# Mutating an Antibody Fv Against a Bacterial Lipocalin, One Round at a Time

The target is a lipocalin family protein from Longimicrobium sp., and the binder is an antibody Fv, with each chain numbered sequentially from its first residue.

Target sequence: MLRGRFLIAMLIALAATLAGCGDPAGSDGITGEYTLRTVNGTAVPATLDPMTSIQAGSLELRRGGRFSFTIESSVPGSGPIPDRRVTTEEGTYTSSGSTISLFYEDVDANAVPVTGVVSGNTLTLAMPFGGAWVFVR

Starting VH and VL: VH: QVQLQQSGAELVKPGASVKISCKASGYTFTKSYINWVKQRPGKGLEWIGQISPQSGSTNYNGKFKGKATLTADKSSSTAYMQFSSLTSEDSAVYFCARRASFFSLGLKYWGQGTTLTVSS VL: DIQMTQTTSSLSASLGDRVSISCRASQDISKFLNWYQQKPDGTVKLLIHYASKLHSGVPSRFSGSGFGTDYSLTITNLEQEDIATYFCQQESLFFGTFGAGTKLEIK

Every structure and outcome below was computed, not measured, so experiments might show different effects on binding.

## 1. VH Arg98 to Thr, VH Phe103 to Asn

VH Arg98 to Thr and VH Phe103 to Asn were evaluated together, and the resulting mutant was predicted to be a looser binder than the baseline, which stayed in place. Arg98 had made no steady contact with the target. Phe103, in CDR-H3, had sat against the target's Phe67, Phe69, Val114 and Met127. The mutant's pose was too uncertain to show what replaced those contacts. Asparagine is polar and probably suited that greasy pocket poorly, though the mutations were not separated.

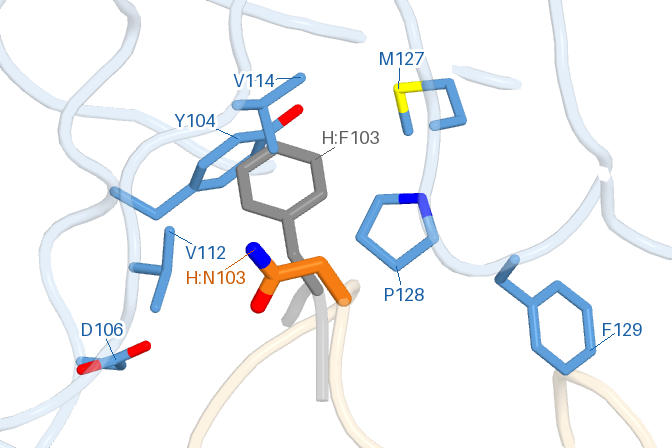
VH Phe103 to Asn is shown with the old side chain in gray, the new one in orange, and target residues including Tyr104, Val114, Met127 and Phe129 in blue. Only one of the repeated predictions is pictured each time, with dashes for its possible hydrogen bonds; the description keeps to bonds found in a majority of the models.

## 2. VH Tyr33 to Phe, VL Phe32 to Ile

Predicted binding was evaluated for VH Tyr33 to Phe with VL Phe32 to Ile, which neither helped nor hurt it. The baseline was kept. Tyr33 had only grazed the target's Val86 and Thr87, and Phe33 made no steady contact. VL Phe32 had packed against Asp49 and Phe129; Ile32 kept only Phe129. The pose also shifted: VH Ser57 gained a hydrogen bond to Arg85 and VH Phe103 reached Ile71, while VH Phe102 lost Phe69 and Phe103 lost Val114. These gains and losses may have roughly cancelled.

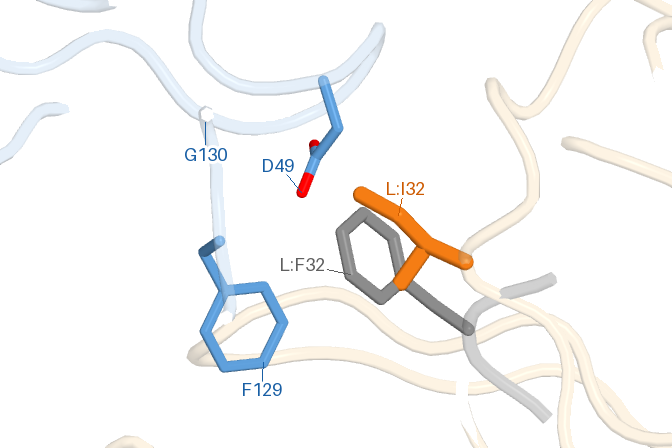
VL Phe32 to Ile is shown beside the target's Asp49, Phe129 and Gly130.

## 3. VH Arg98 to Val, VH Tyr109 to Asp, VL Leu93 to Val

The mutant carrying VH Arg98 to Val, VH Tyr109 to Asp and VL Leu93 to Val was annotated as strongly affinity-lowering by prediction, and the baseline stood. Arg98 had no steady target contact, Tyr109 lightly touched the target's Asp108, and Leu93 packed on Leu48. No reliable pose emerged for the mutant. One plausible problem was Asp109, which put a negative charge near the target's own Asp108, but any of the three could have contributed.

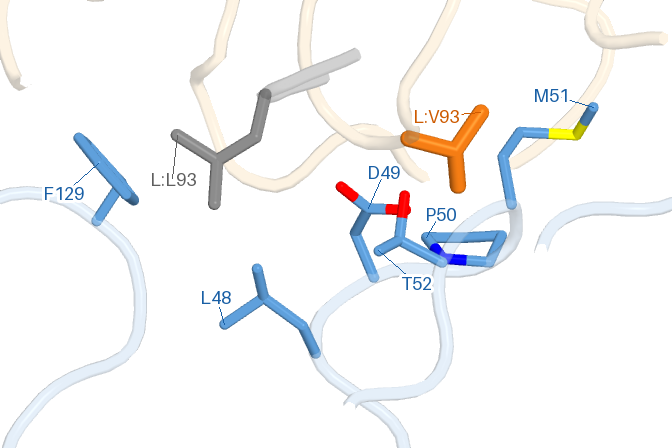
VL Leu93 to Val, laid onto the earlier design's pose, is shown near the target's Leu48, Asp49, Thr52 and Phe129.

## 4. VH Phe103 to Asp, VL Phe94 to Leu

VH Phe103 to Asp plus VL Phe94 to Leu on the target: a probable impairment, and a large one. The baseline was unchanged. Phe103 still had its pocket of Phe67, Phe69, Val114 and Met127, while VL Phe94 packed on Thr52, Ser73 and Arg85. The mutant's contacts could not be read with any certainty. A charged aspartate was probably costly among those hydrophobic residues, although the loss of an aromatic ring at VL 94 may have mattered too.

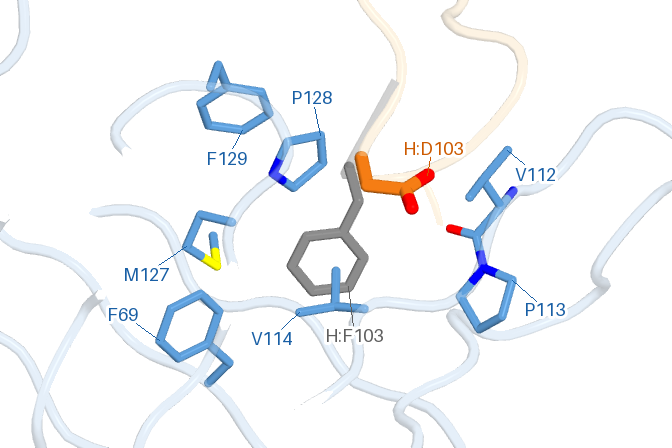
VH Phe103 to Asp, laid onto the earlier design's pose, is shown near the target's Phe69, Val114, Met127 and Phe129.

## 5. VH Lys31 to Gly, VH Ser57 to Asp, VH Phe103 to Ser, VL Leu93 to Phe

In terms of binding the target, VH Lys31 to Gly, VH Ser57 to Asp, VH Phe103 to Ser and VL Leu93 to Phe presumably made the mutant inferior to the baseline, which was retained. Lys31 had brushed the target's Glu89 and Glu90, Ser57 had no steady contact, Phe103 filled its hydrophobic pocket, and Leu93 packed on Leu48. The new pose was not trustworthy. Serine is small and polar, so it probably could not fill Phe103's place, but four simultaneous mutations leave the blame open.

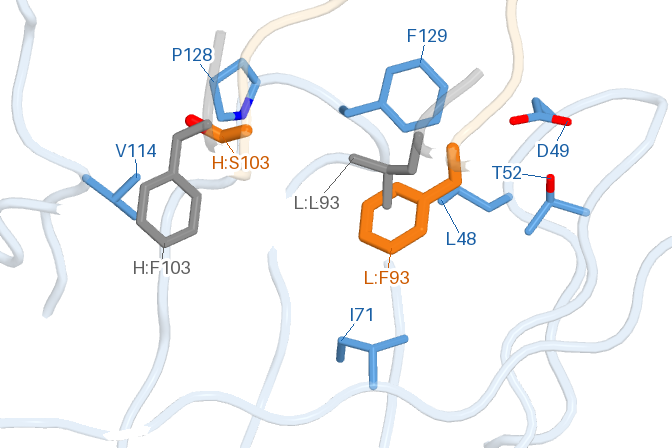
VH Phe103 to Ser and VL Leu93 to Phe are shown with target residues including Leu48, Ile71, Val114 and Phe129.

## 6. VH Asn59 to Asp, VH Ser101 to Asp, VH Phe102 to Tyr

VH Asn59 to Asp, VH Ser101 to Asp and VH Phe102 to Tyr were evaluated next, and the mutant was predicted to bind about as tightly as the baseline, which was not replaced. Asn59 had packed on the target's Arg85; Asp59 formed a salt bridge with it. Ser101 had packed on Tyr104, but Asp101 only skimmed Asp106, Ala111 and Val112. Tyr102 kept Phe102's contacts with Thr87 and Glu89 but lost Phe69 and Ile71. The new salt bridge may have offset the lost packing.

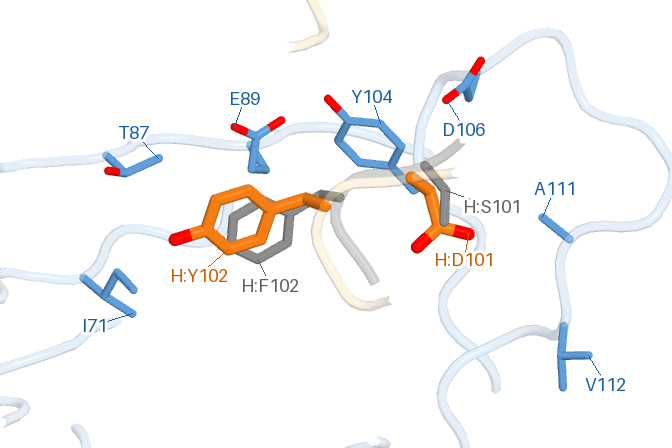
VH Phe102 to Tyr and VH Ser101 to Asp are shown with the target's Ile71, Thr87, Glu89, Tyr104 and Asp106 among the residues drawn.

## 7. VH Phe102 to Ile, VH Ser104 to Arg

Predicted binding was evaluated for VH Phe102 to Ile with VH Ser104 to Arg, which together helped it, and this mutant became the new baseline. Ile102 kept the packing on Phe69, Ile71, Thr87 and Glu89, and its backbone gained a hydrogen bond to Glu89. Ser104 had made no steady contact, whereas Arg104 packed on and hydrogen-bonded to Tyr104, and its side chain also bonded to the backbone of Val112. Arginine's long, polar side chain probably helped, though the pair was never split.

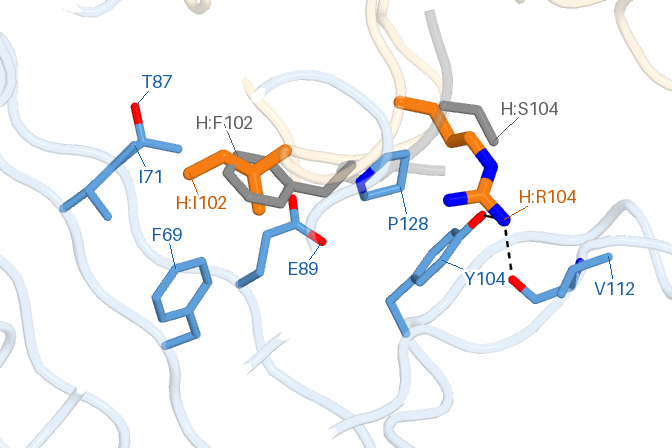
VH Phe102 to Ile and VH Ser104 to Arg are shown with the target's Phe69, Ile71, Glu89, Tyr104 and Val112 among the residues drawn.

## 8. VH Tyr33 to Pro, VL Ser92 to Asp

The mutant with VH Tyr33 to Pro and VL Ser92 to Asp was annotated as strongly affinity-lowering by prediction, so the baseline remained. Tyr33 now packed on the target's Thr87, and VL Ser92 lightly touched Asp49, Met51 and Thr52. The mutant gave no dependable pose. Asp92 would have sat near the target's Asp49, where like charges probably repel, but proline at VH 33 could equally have done harm.

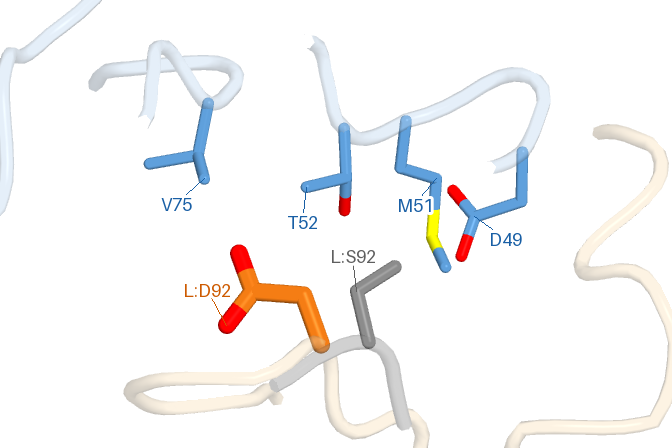
VL Ser92 to Asp is shown near the target's Asp49, Met51, Thr52 and Val75.

## 9. VH Tyr27 to Lys, VH Ser101 to His

VH Tyr27 to Lys plus VH Ser101 to His on the target: a probable improvement, carried forward as the new baseline. Neither Tyr27 nor Lys27 made steady contact. Ser101 had packed on Tyr104; His101 kept that and added packing and a hydrogen bond to Glu89. The pose shifted, bringing VH Lys31 onto Asp106 and VH Phe103 onto Ile71 and Phe129, while VH Asn59 lost Arg85 and VH Ile102 lost Phe69 and Ile71. The new polar contact with Glu89 may have helped, but the shift blurs the cause.

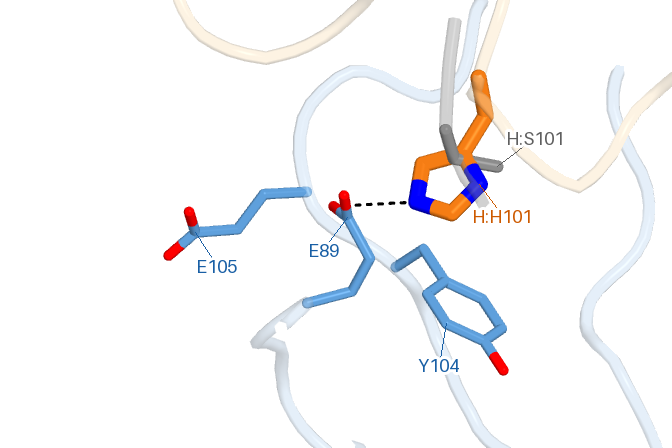
VH Ser101 to His is shown with the target's Glu89, Tyr104 and Glu105.

## 10. VH His101 to Ser, VH Phe103 to Ser, VH Arg104 to Ser

In terms of binding the target, VH His101 to Ser, VH Phe103 to Ser and VH Arg104 to Ser presumably made the mutant far inferior to the baseline, which held. Ser101 lost the hydrogen bond to Glu89. Phe103 had packed on Phe69, Ile71, Glu89, Tyr104, Met127 and Phe129; Ser103 kept only Tyr104, now with a hydrogen bond. Ser104 lost Arg104's hold on Val112. VL Leu93 gained Phe129. Three small serines probably left too little contact surface.

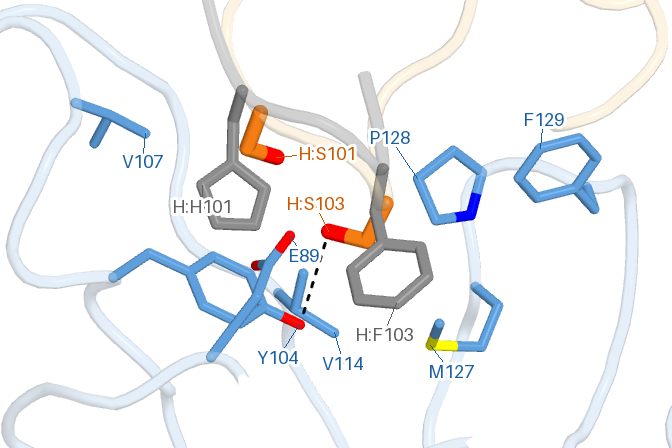
VH Phe103 to Ser and VH His101 to Ser are shown with the target's Glu89, Tyr104, Met127 and Phe129 among the residues drawn.

## 11. VH Lys31 to Asn, VH Ser32 to Leu, VH Arg104 to Ser

VH Lys31 to Asn, VH Ser32 to Leu and VH Arg104 to Ser were evaluated together, and the mutant was predicted to be a looser binder than the baseline, which was kept. Lys31 had formed a salt bridge with the target's Glu105 and packed on Asp106; Asn31 made only light touches. Position 32 stayed marginal, and Ser104 again lost Val112. VH Asn59 regained Arg85. Losing positive charge beside acidic residues was probably unfavorable.

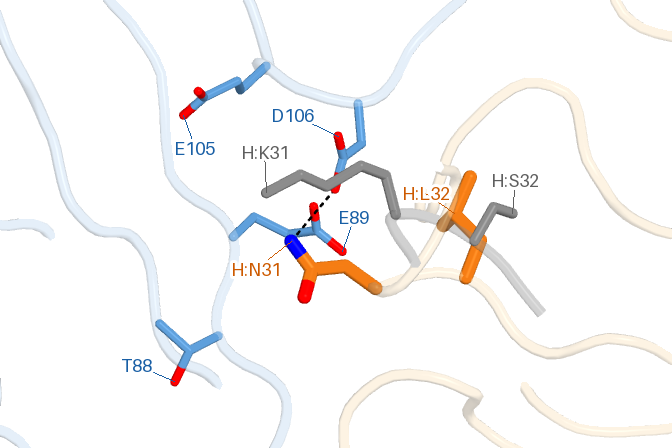
VH Lys31 to Asn and VH Ser32 to Leu are shown near the target's Thr88, Glu89, Glu105 and Asp106.

## 12. VL Tyr50 to Lys, VL Ser92 to Ile

Predicted binding was evaluated for VL Tyr50 to Lys with VL Ser92 to Ile, which hurt it badly, leaving the baseline as it was. Tyr50 had packed on the target's Phe129, while Ser92 hydrogen-bonded to Asp49 and packed on Met51. No clear pose was obtained for the mutant. Isoleucine's side chain cannot hydrogen-bond, which may have cost the Asp49 contact, but the loss of Tyr50's ring is just as plausible a cause.

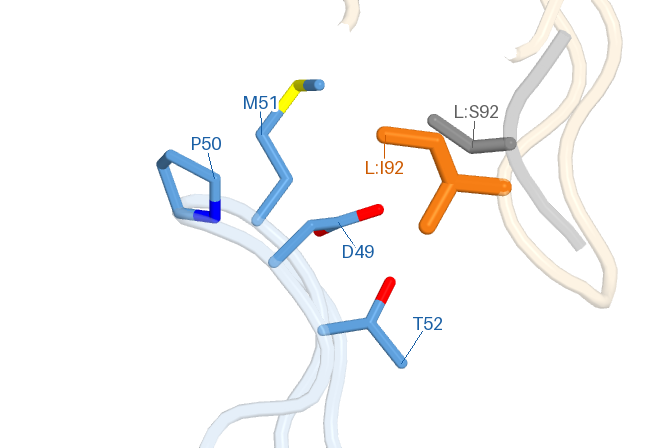
VL Ser92 to Ile is shown near the target's Asp49, Pro50, Met51 and Thr52.

## 13. VH Ser57 to Asp, VH His101 to Ser, VL Phe94 to Tyr

The mutant with VH Ser57 to Asp, VH His101 to Ser and VL Phe94 to Tyr was annotated as strongly affinity-enhancing by prediction, and it became the new baseline. Asp57 packed on the target's Arg85, where Ser57 had made no steady contact. Ser101 gave up Glu89 but kept Tyr104. Tyr94 preserved the packing on Thr52, Ser73, Val75 and Arg85 and added a hydrogen bond to Thr87. Elsewhere in VH, Thr58's backbone bonded to Arg85, Ile102 regained Phe69, and Phe103 traded Ile71 and Phe129 for Phe67, while Lys31 lost Asp106. Tyrosine's added hydroxyl probably helped, but the contributions remain unseparated.

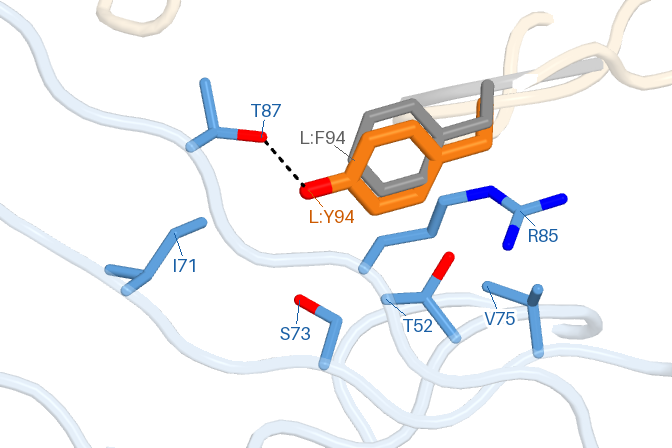
VL Phe94 to Tyr is shown with the target's Thr52, Ser73, Val75, Arg85 and Thr87 among the residues drawn.

## 14. VH Lys27 to Tyr, VH Phe103 to Ser, VH Arg104 to Ser, VL Tyr94 to Phe

VH Lys27 to Tyr, VH Phe103 to Ser, VH Arg104 to Ser and VL Tyr94 to Phe on the target: a probable impairment, again large, with the baseline unmoved. Lys27 had no steady contact. Phe103 had packed on seven target residues, including Phe67, Val114 and Met127; Arg104 had engaged Tyr104, Pro128 and Val112; and Tyr94 had bonded to Thr87. The mutant's pose was unreliable. Serine was probably too small to replace either large CDR-H3 side chain.

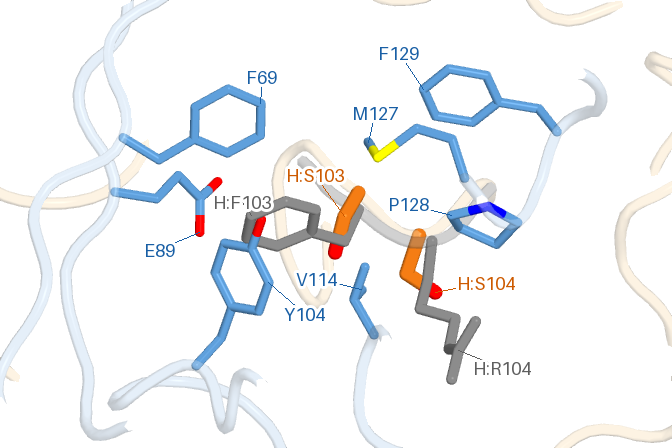
VH Phe103 to Ser and VH Arg104 to Ser are shown with the target's Phe69, Tyr104, Val114 and Met127 among the residues drawn.

## 15. VH Lys31 to Arg, VL Lys53 to Asn, VL Phe95 to Arg, VL Gly96 to Ser

In terms of binding the target, VH Lys31 to Arg, VL Lys53 to Asn, VL Phe95 to Arg and VL Gly96 to Ser presumably made the mutant superior to the baseline, whose place it took. Lys31 had a salt bridge with Glu105; Arg31 bridged both Glu90 and Glu105. Asn53's side chain gained a hydrogen bond to the backbone of Pro128. Arg95 kept Met51 but lost Val75, and position 96 stayed out of contact. VH Thr28 also gained Glu105. The second salt bridge was probably favorable, though four mutations arrived together.

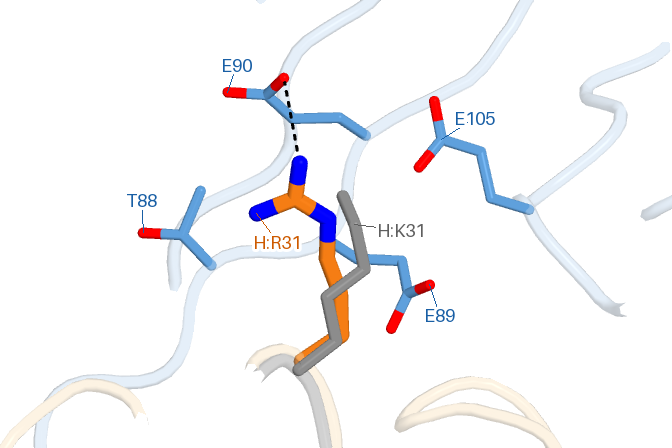
VH Lys31 to Arg is shown with the target's Thr88, Glu89, Glu90 and Glu105.

## 16. VH Asn59 to Ser, VL Leu93 to Tyr

VH Asn59 to Ser and VL Leu93 to Tyr were evaluated last, and the mutant was predicted to be a looser binder than the baseline. Ser59 kept the hydrogen bond to Arg85. Tyr93 kept Leu93's contacts with Leu48, Thr52 and Asp49 and added Ile71 and Phe129. VH Asp57 even gained a salt bridge with Arg85. Against that, VH Ile102 lost Ile71, VL Tyr50 lost Gly130 and VL Ser92 lost its bond to Asp49. The contacts do not clearly explain the result.

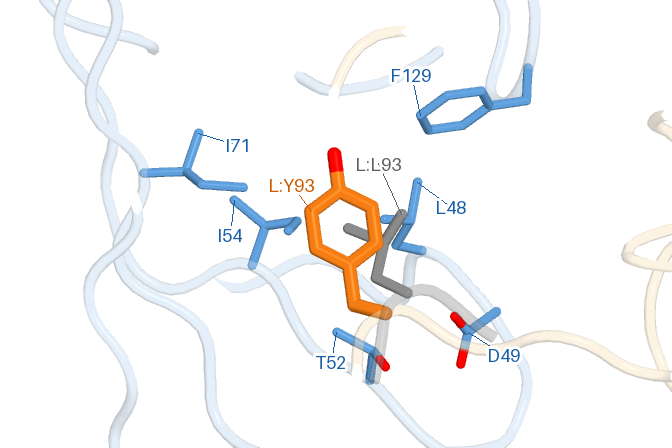
VL Leu93 to Tyr is shown with the target's Leu48, Asp49, Thr52, Ile71 and Phe129 among the residues drawn.

## The final design

The mutant from the fifteenth round was the best overall, predicted to bind far better than the starting design.

Final VH and VL: VH: QVQLQQSGAELVKPGASVKISCKASGKTFTRSYINWVKQRPGKGLEWIGQISPQSGDTNYNGKFKGKATLTADKSSSTAYMQFSSLTSEDSAVYFCARRASIFRLGLKYWGQGTTLTVSS VL: DIQMTQTTSSLSASLGDRVSISCRASQDISKFLNWYQQKPDGTVKLLIHYASNLHSGVPSRFSGSGFGTDYSLTITNLEQEDIATYFCQQESLYRSTFGAGTKLEIK

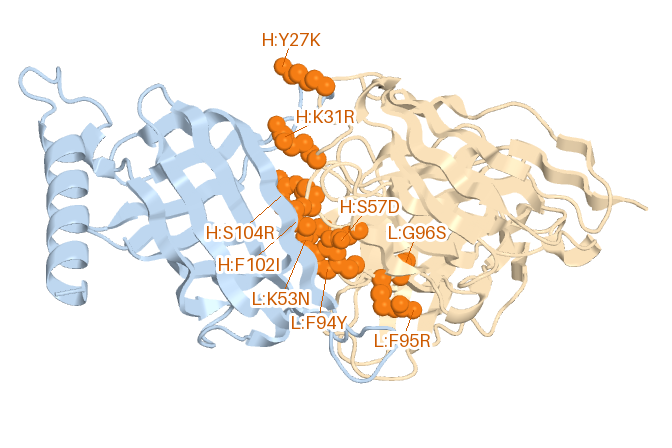
The whole final complex is shown with the target in pale blue, the binder in pale orange, and the side chains that differ from the start as orange spheres.

## What this target wants from a binder

The predictions favor a large hydrophobic side chain at VH 103, set among Phe67, Phe69, Val114 and Met127. Asn, Asp and Ser there all appeared in weaker mutants, though never alone. Beside it, Ile at VH 102 and Arg at VH 104 arrived together in a better design, and every return of 104 to Ser came in a worse one.

Charge seems to matter at the edges. VH 31 faces Glu90 and Glu105 and favors a positive side chain, Arg in the final design; Gly and Asn came with losses. Near the target's Arg85, Asp at VH 57 joined one large gain, but also one loss alongside Phe103 to Ser.

In VL, Tyr at 94 looks favorable for combining aromatic packing with a hydrogen bond to Thr87. The predictions favor keeping Tyr50, Ser92 and Leu93, since every mutant that changed them fared worse, always with other mutations present. The main things to avoid are polar or acidic replacements at VH 103 and added negative charge near the target's Asp49 and Asp108, the latter a cautious inference.